Fitting an antibody to ribosomal protein uS9

The surface our antibody covers is a patch of helices with an acidic loop alongside, where charged side chains mingle with leucines. It belongs to uS9, a protein of the bacterial small ribosomal subunit.

Here is the target: MKEVIDTVGRRKTSVARAFLTPGKGTVTVNKRPVEEYFKDEFKRQQALRPLTLCEKAEEFDVKINVQGGGLSGQSGAVSLAIARALTESDEALRAVLRTERLLTRDPRMVERKKFGRKKARKRFQFSKR

And here is the starting antibody Fv: VH: QVQLQESGPGLVKPSETLSLTCTVSGFSLDYKALHWVRQAPGKGLEWLGVILGDGYPNYNTPFTSRLTISVDTSKNQFSLKLSSVTAADTAVYYCARGHDNAFGHWGQGTLVTVSS VL: EIVLTQSPDFQSVTPKEKVTITCRASQSISKLFHWYQQKPDQSPKLLIKHVTELLSGIPSRFSGSGSGTDFTLTINSLEAEDAATYYCQQRDGLPYTFGQGTKLEIK

Predicted starting complex, target first:
Amino acid sequence: MKEVIDTVGRRKTSVARAFLTPGKGTVTVNKRPVEEYFKDEFKRQQALRPLTLCEKAEEFDVKINVQGGGLSGQSGAVSLAIARALTESDEALRAVLRTERLLTRDPRMVERKKFGRKKARKRFQFSKR
Amino acid sequence: QVQLQESGPGLVKPSETLSLTCTVSGFSLDYKALHWVRQAPGKGLEWLGVILGDGYPNYNTPFTSRLTISVDTSKNQFSLKLSSVTAADTAVYYCARGHDNAFGHWGQGTLVTVSS
Amino acid sequence: EIVLTQSPDFQSVTPKEKVTITCRASQSISKLFHWYQQKPDQSPKLLIKHVTELLSGIPSRFSGSGSGTDFTLTINSLEAEDAATYYCQQRDGLPYTFGQGTKLEIK
């Protein structure tokens, strides 16, 4: 009998629930293949980064239900849900995930908030994407 | 069938940059972690660094100023550049696939000699 | 950095004997600990992952055990093809490190 790990991740107004089972790397989001749901490669890679970082991309099947916000917020919520599921599957992975801050919101994003607004660019030089 | 193969020049002059490519087949680099490991002649294994398929690297501390690992997922290749080499960088260089937090697949290795 | 110290560095062994190789970590580590075999002029080969899990195709005479700081690779009845250098590895903390190696030879 396969063990199912059920976790939740939140990012802004987005909420993701991840269901992890032993498998071969199938990932679905809202009953669609992840490549179909997150067509933007960056968002898709960001969403699945916990699997990549832990080198577990071919060890689990992952079903994700996500709602709220846009695709960017949803990508972050999915990432957090998966990171929490991986930690429940193997506590040893917490150390790996913590160094990349994937158990917190916005773990590696450099740009947006840190560089300020677009029009204030003359003072801050960047805009949010 | 997973395969990794290192390629690059076997001889590099001191102070120059060592540059290697690992070509992979039998799996997509998407969502995978790729590692470089080296072994000086007659010595043990030394982990150099990792890169994720999305281009995020992590380097062993002594190499952070000299080492660059990069990936081109469209070509199924990842590469290593080590600048300012000395004789101490003479080694067999391996690429390895990270899977389940272990190195289950290794390239054949390529000897790089640093010599005048 | 987590230092892994293997013992012995070298051992000459008669076939059919039991061989034990130890690996001591400088601090307590998790089950993200592995053993590799490397024969001359070959790439390392993963034997055992996560302390005890034999890879497919590895003879059952190999086994791993341990926890915390002390880990052991055992070959219950040595075969001639087991002559090689053996390395332990930890993936519990960055940077990832290997032990210095244990070379086994056949008498």

Every structure and outcome we discuss is a computed prediction, with no binding measurements behind it. Numbering runs sequentially along each chain, and residues without a heavy-chain or light-chain label are the target's. At each step, a script makes substitutions in the best design so far, the incumbent.

We begin in CDR-H3 with heavy-chain G98Y/N101W. Set against the incumbent, its predicted binding is far inferior. The glycine grazes Glu55, while the asparagine hydrogen-bonds to the Cys54 backbone and, through its own backbone, to Glu55. With aromatic rings in their place, the antibody cannot be placed reliably, perhaps for lack of room.

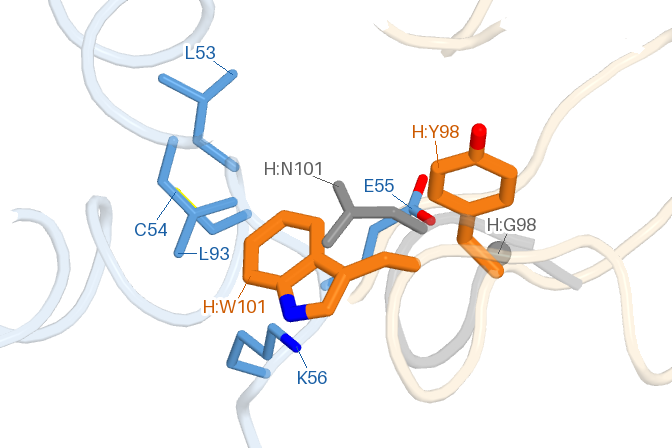
Heavy-chain G98Y/N101W is overlaid on the earlier pose near Cys54 and Glu55, with old side chains gray, new ones orange and target residues blue. These views use one predicted model apiece and draw its polar contacts as dashes; some don't hold up in repeat predictions, and the text doesn't count them.

Heavy-chain G53L, in CDR-H2, is expected to lower affinity sharply. The glycine only brushes Gln45 and Thr52, and the leucine variant has no dependable binding arrangement. This loop probably needs glycine's small size or its backbone freedom.

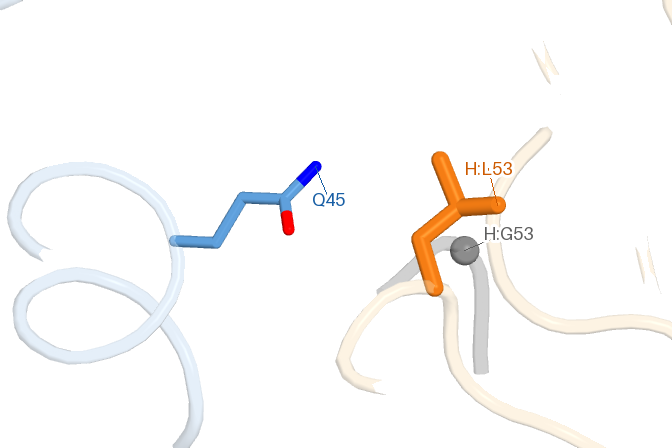
Heavy-chain G53L is overlaid on the earlier pose beside Gln45.

With light-chain L32I/R91Y, modelled binding greatly underperforms the incumbent. The CDR-L1 leucine rests on Ala92, and the CDR-L3 arginine forms a salt bridge with Glu55. Tyrosine cannot supply that charge, but the variant's placement is uncertain, and we cannot separate the two substitutions.

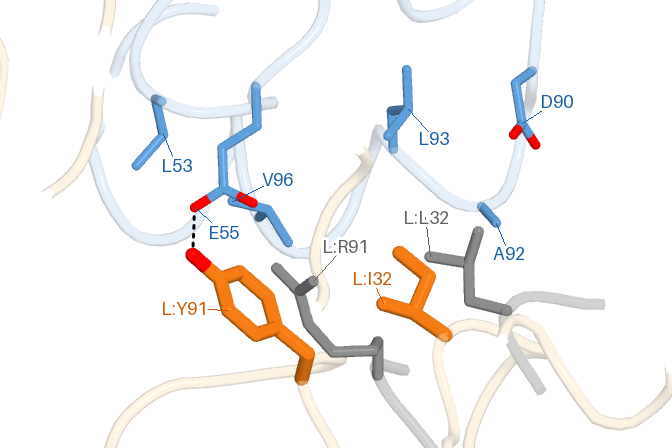
Light-chain L32I/R91Y appears with Leu53, Glu55, Ala92 and Val96.

Next comes heavy-chain D100T/A102I, whose computed binding is inferior to the incumbent's. In CDR-H3, the aspartate pairs with Lys56 and shares a backbone hydrogen bond with Glu55, which the alanine just reaches. No clear pose emerges for the variant. Losing the salt bridge or adding bulk may outweigh any relief from the like charge of nearby Glu59.

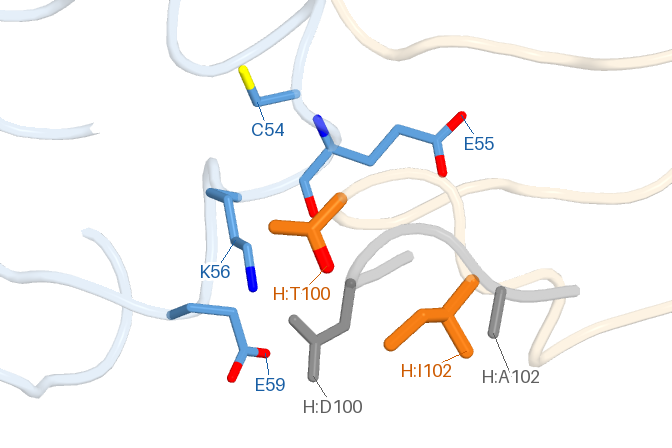
Heavy-chain D100T/A102I is overlaid on the earlier pose near Glu55, Lys56 and Glu59.

Heavy-chain G98D/H99G is expected to reduce affinity greatly. It removes a histidine that hydrogen-bonds to Glu59 and puts a carboxylate beside Glu55. Charge repulsion and a looser CDR-H3 are both plausible, though the new contacts are too uncertain to read.

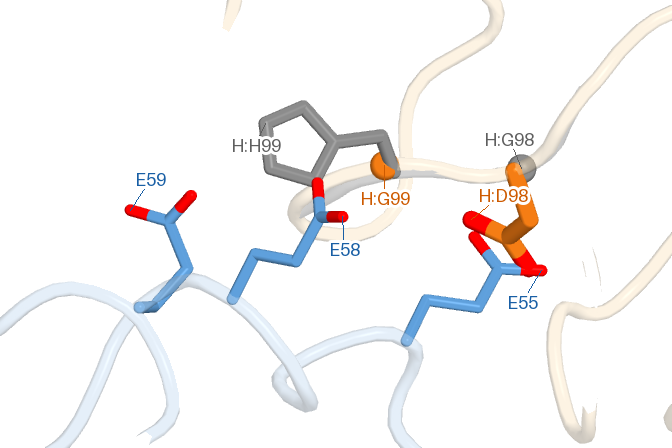
Heavy-chain G98D/H99G is overlaid on the earlier pose near Glu55, Glu58 and Glu59.

Light-chain T52S/P95L outperforms the incumbent in predicted binding. These positions, in CDR-L2 and CDR-L3, make no lasting target contact before or after, so the effect is presumably indirect. The antibody shifts: light-chain Arg91 gains a hydrogen bond to the Leu53 backbone, light-chain Leu32 meets Leu93, and heavy-chain Tyr56 reaches Lys113. Meanwhile, light-chain Lys31 loses its salt bridge to Asp90, and heavy-chain His99 stops leaning on Glu59. We carry both substitutions forward.

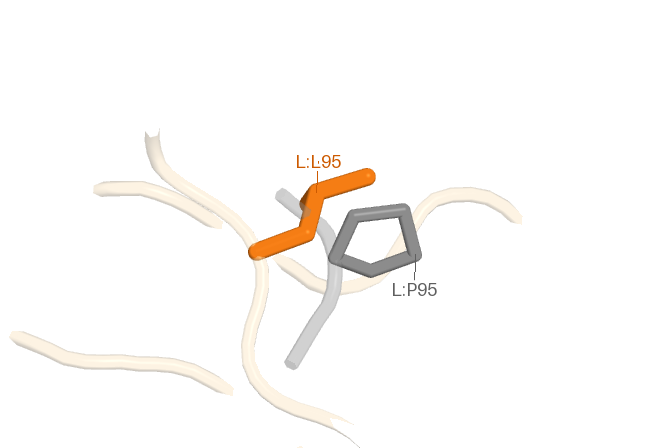
Light-chain P95L is shown with the old binder overlaid on the new pose and no target residue near enough to draw.

When heavy-chain D30L/K32Y is set against this incumbent, its modelled binding is superior. In CDR-H1, an aspartate with no steady partner becomes a leucine lying against Glu41 and Gln45. The tyrosine trades the lysine's salt bridge with Glu58 for a hydrogen bond and covers Ala57 as well. The pose shifts, bringing heavy-chain Asp100 against Glu59. Even polar side chains have carbon stems to bury, which may explain the gain. This pair joins the incumbent.

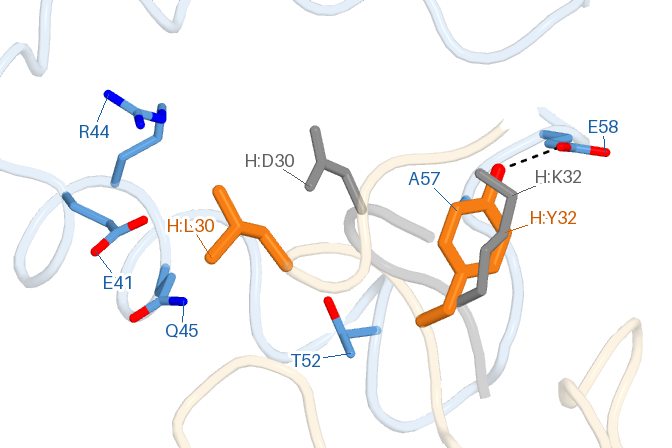
Heavy-chain D30L/K32Y appears with Glu41, Gln45, Ala57 and Glu58.

Heavy-chain N101T is expected to lower affinity. The asparagine's hydrogen bonds with Cys54 and Glu55 give way to glancing contact, and light-chain Arg91 comes away from Val96. Threonine is polar too, but its short, branched side chain probably cannot match the amide's reach.

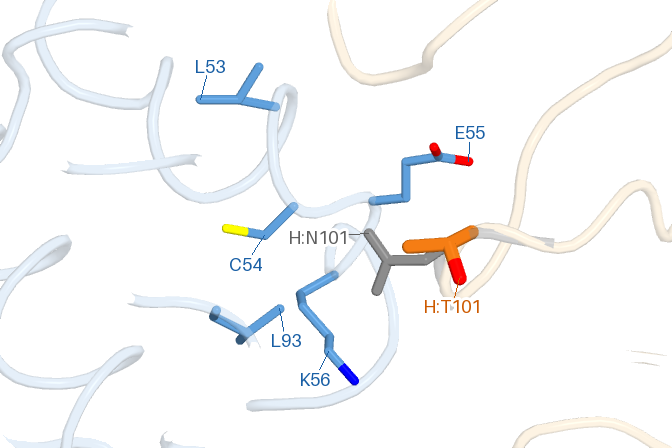
Heavy-chain N101T appears with Cys54, Glu55 and their neighbours.

The heavy-chain H99L variant's computed binding outperforms the incumbent's. The backbone hydrogen bond to Glu55 survives, and the leucine also settles against Glu58. That added packing is the likely benefit, and we keep the substitution.

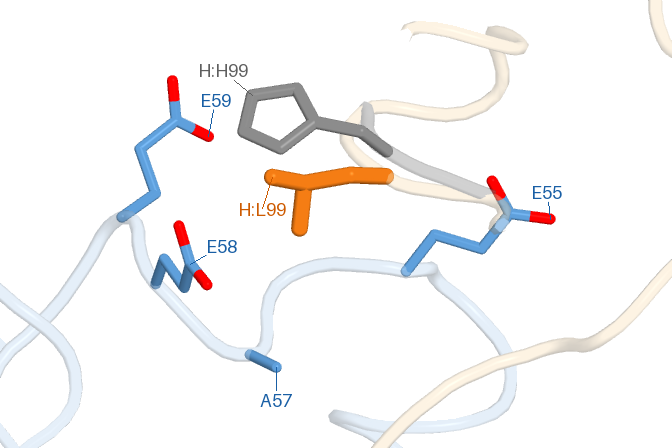
Heavy-chain H99L appears with Glu55, Ala57, Glu58 and Glu59.

We compare heavy-chain L30N/Y56F with the incumbent, and predicted binding is about the same. Asparagine exchanges the leucine's packing for a hydrogen bond to Gln45. In CDR-H2, phenylalanine loses the tyrosine's hydrogen bond to Glu100 but still lies against Arg49 and Glu100. The hydroxyl looks dispensable, unless the changes offset each other. The incumbent stays.

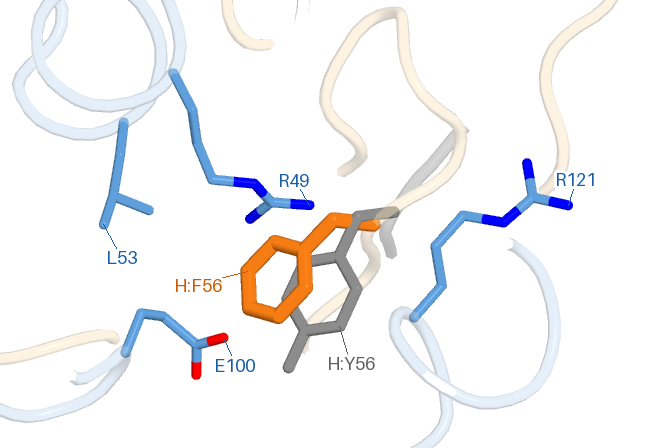
Heavy-chain Y56F appears with Arg49, Leu53 and Glu100.

Heavy-chain D54G with light-chain Y96L is expected to leave affinity roughly intact. The glycine gives up a salt bridge to Arg49 and scarcely reaches Gln45, which also loses its hydrogen bond to heavy-chain Gly53. The leucine drops the tyrosine's hydrogen bond to Glu55. The contacts do not explain why this costs so little, and neither substitution is kept.

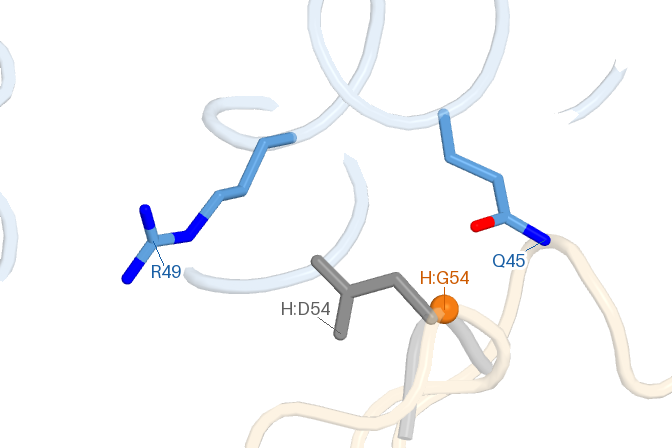
Heavy-chain D54G appears with Gln45 and Arg49.

Heavy-chain A102L with light-chain R91S falls far below the incumbent in modelled binding. Serine is too short to replace an arginine that engages Leu53, Glu55 and Val96, while leucine adds bulk beside Glu55. Either could be why no trustworthy pose is found.

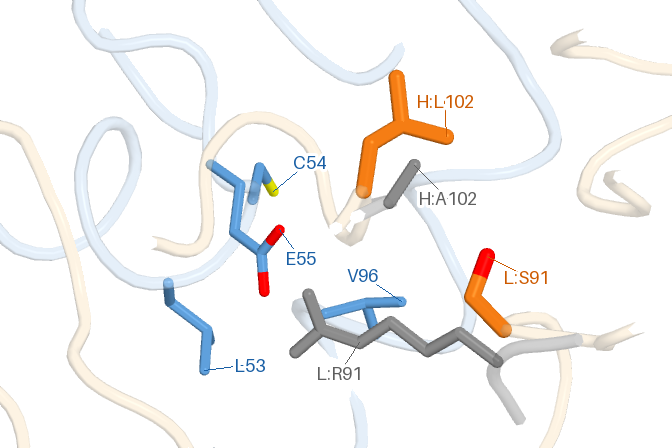
Heavy-chain A102L and light-chain R91S are overlaid on the earlier pose near Leu53, Glu55 and Val96.

Set against the incumbent, heavy-chain Y56E shows far inferior predicted binding. The tyrosine's contacts with Arg49 and Glu100 vanish, and the glutamate finds no stable partner. Heavy-chain Leu99 also leaves Glu58, although heavy-chain Tyr31 gains a backbone hydrogen bond to Thr52. Recalling the phenylalanine variant, we can infer that the ring matters, and that Glu100 may repel an acid.

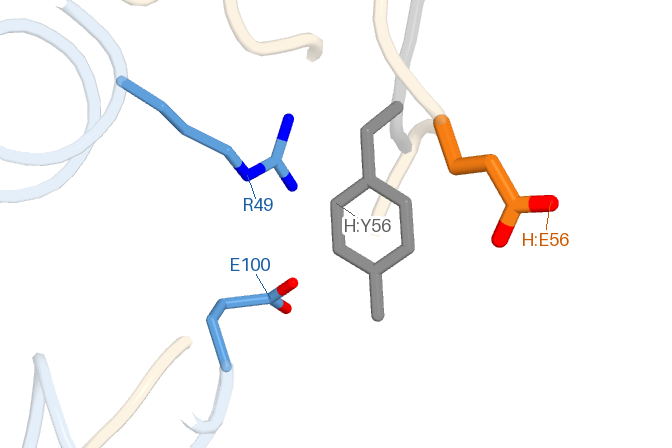
Heavy-chain Y56E appears with Arg49 and Glu100.

Heavy-chain L30N/G98Y is expected to weaken binding severely. The new tyrosine presses on Glu55, which glycine only grazes, and the antibody shifts. The asparagine merely brushes Glu35, leaving Glu41 and Gln45, and heavy-chain Tyr31 and Tyr32 lose their respective hydrogen bonds to Arg44 and Glu58. Since the same asparagine is tolerated in another pairing, crowding by the tyrosine is a reasonable suspicion, though it is never tested alone.

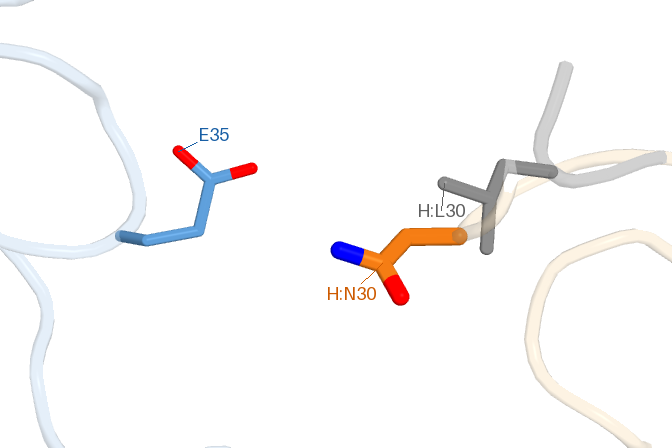
Heavy-chain L30N appears near Glu35, with the old binder overlaid on the new pose.

Light-chain R91K underperforms the incumbent in computed binding. Lysine keeps the arginine's interactions with Leu53, Glu55 and Val96, so local contacts do not explain the drop. Elsewhere, heavy-chain Tyr31 loses its hydrogen bond to Arg44, heavy-chain Asn101 closes on Glu55, and light-chain Leu94 trades Thr99 for Leu53. Arginine's broad, flat tip may support a better overall fit.

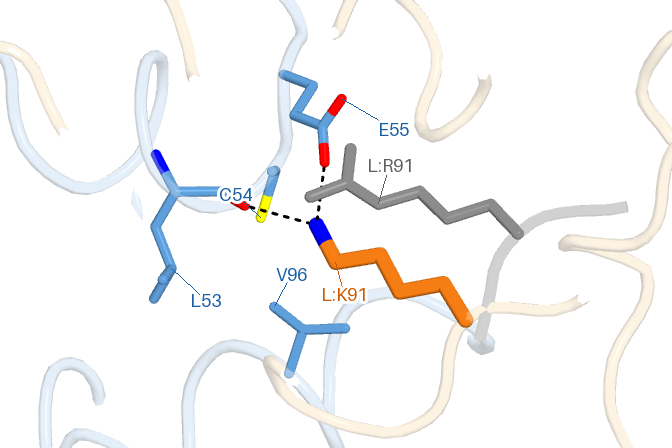
Light-chain R91K appears with Leu53, Cys54, Glu55 and Val96.

For heavy-chain L30N/Y32K, predicted binding is inferior to the incumbent's. Lysine restores the salt bridge to Glu58 but leaves Ala57, and the asparagine holds none of the leucine's contacts. Backbone hydrogen bonds to Gln45 and Glu55 are lost elsewhere, along with the contact between heavy-chain Leu99 and Glu58. A charge pair apparently does not make up for all this.

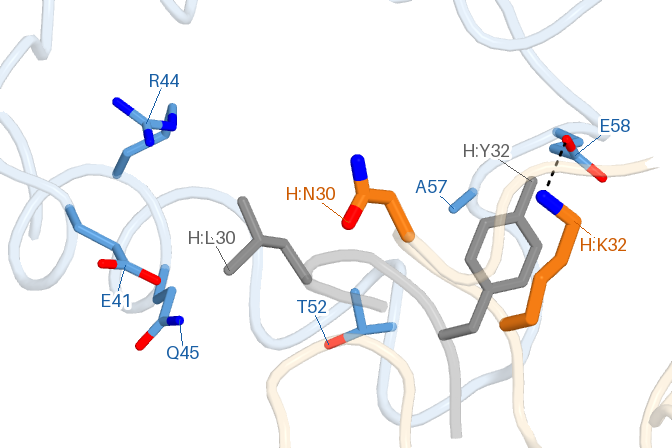
Heavy-chain L30N/Y32K appears with Glu41, Gln45, Ala57 and Glu58.

Our best design therefore combines heavy-chain D30L/K32Y/H99L with light-chain T52S/P95L. Its interface is modelled with confidence, and it is predicted to bind far better than the start.

Its sequence is: VH: QVQLQESGPGLVKPSETLSLTCTVSGFSLLYYALHWVRQAPGKGLEWLGVILGDGYPNYNTPFTSRLTISVDTSKNQFSLKLSSVTAADTAVYYCARGLDNAFGHWGQGTLVTVSS VL: EIVLTQSPDFQSVTPKEKVTITCRASQSISKLFHWYQQKPDQSPKLLIKHVSELLSGIPSRFSGSGSGTDFTLTINSLEAEDAATYYCQQRDGLLYTFGQGTKLEIK

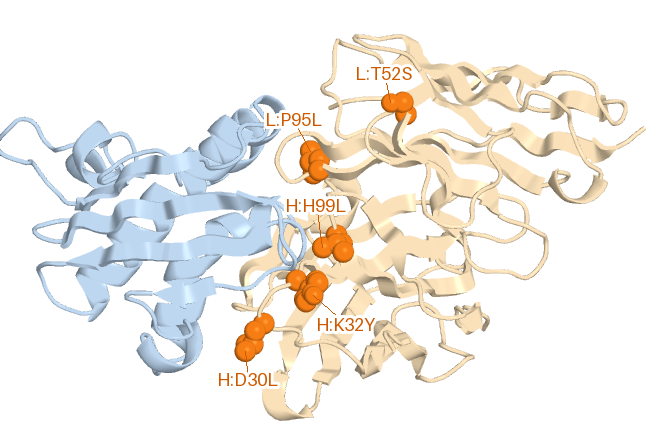
The whole final complex shows the target in pale blue and the binder in pale orange, with side chains that differ from the start as orange spheres.

So what does this target want? The predictions favor a close polar network around Glu55 and the neighbouring backbone, with arginine at light-chain 91, where even lysine falls short, and asparagine at heavy-chain 101. Around that centre they favor packing: an aromatic ring at heavy-chain 56 against Arg49 and Glu100, leucine at heavy-chain 99 against Glu58, and, as a pair, leucine and tyrosine at heavy-chain 30 and 32. Light-chain Ser52 and Leu95 are also favored together, apparently indirectly.

The predictions argue against an acid at heavy-chain 56 and against bulk at heavy-chain 53. On the evidence of paired substitutions only, they also favor keeping heavy-chain 98 and 102 small. Against this surface, a residue that hardly touches the target may still have no room to grow.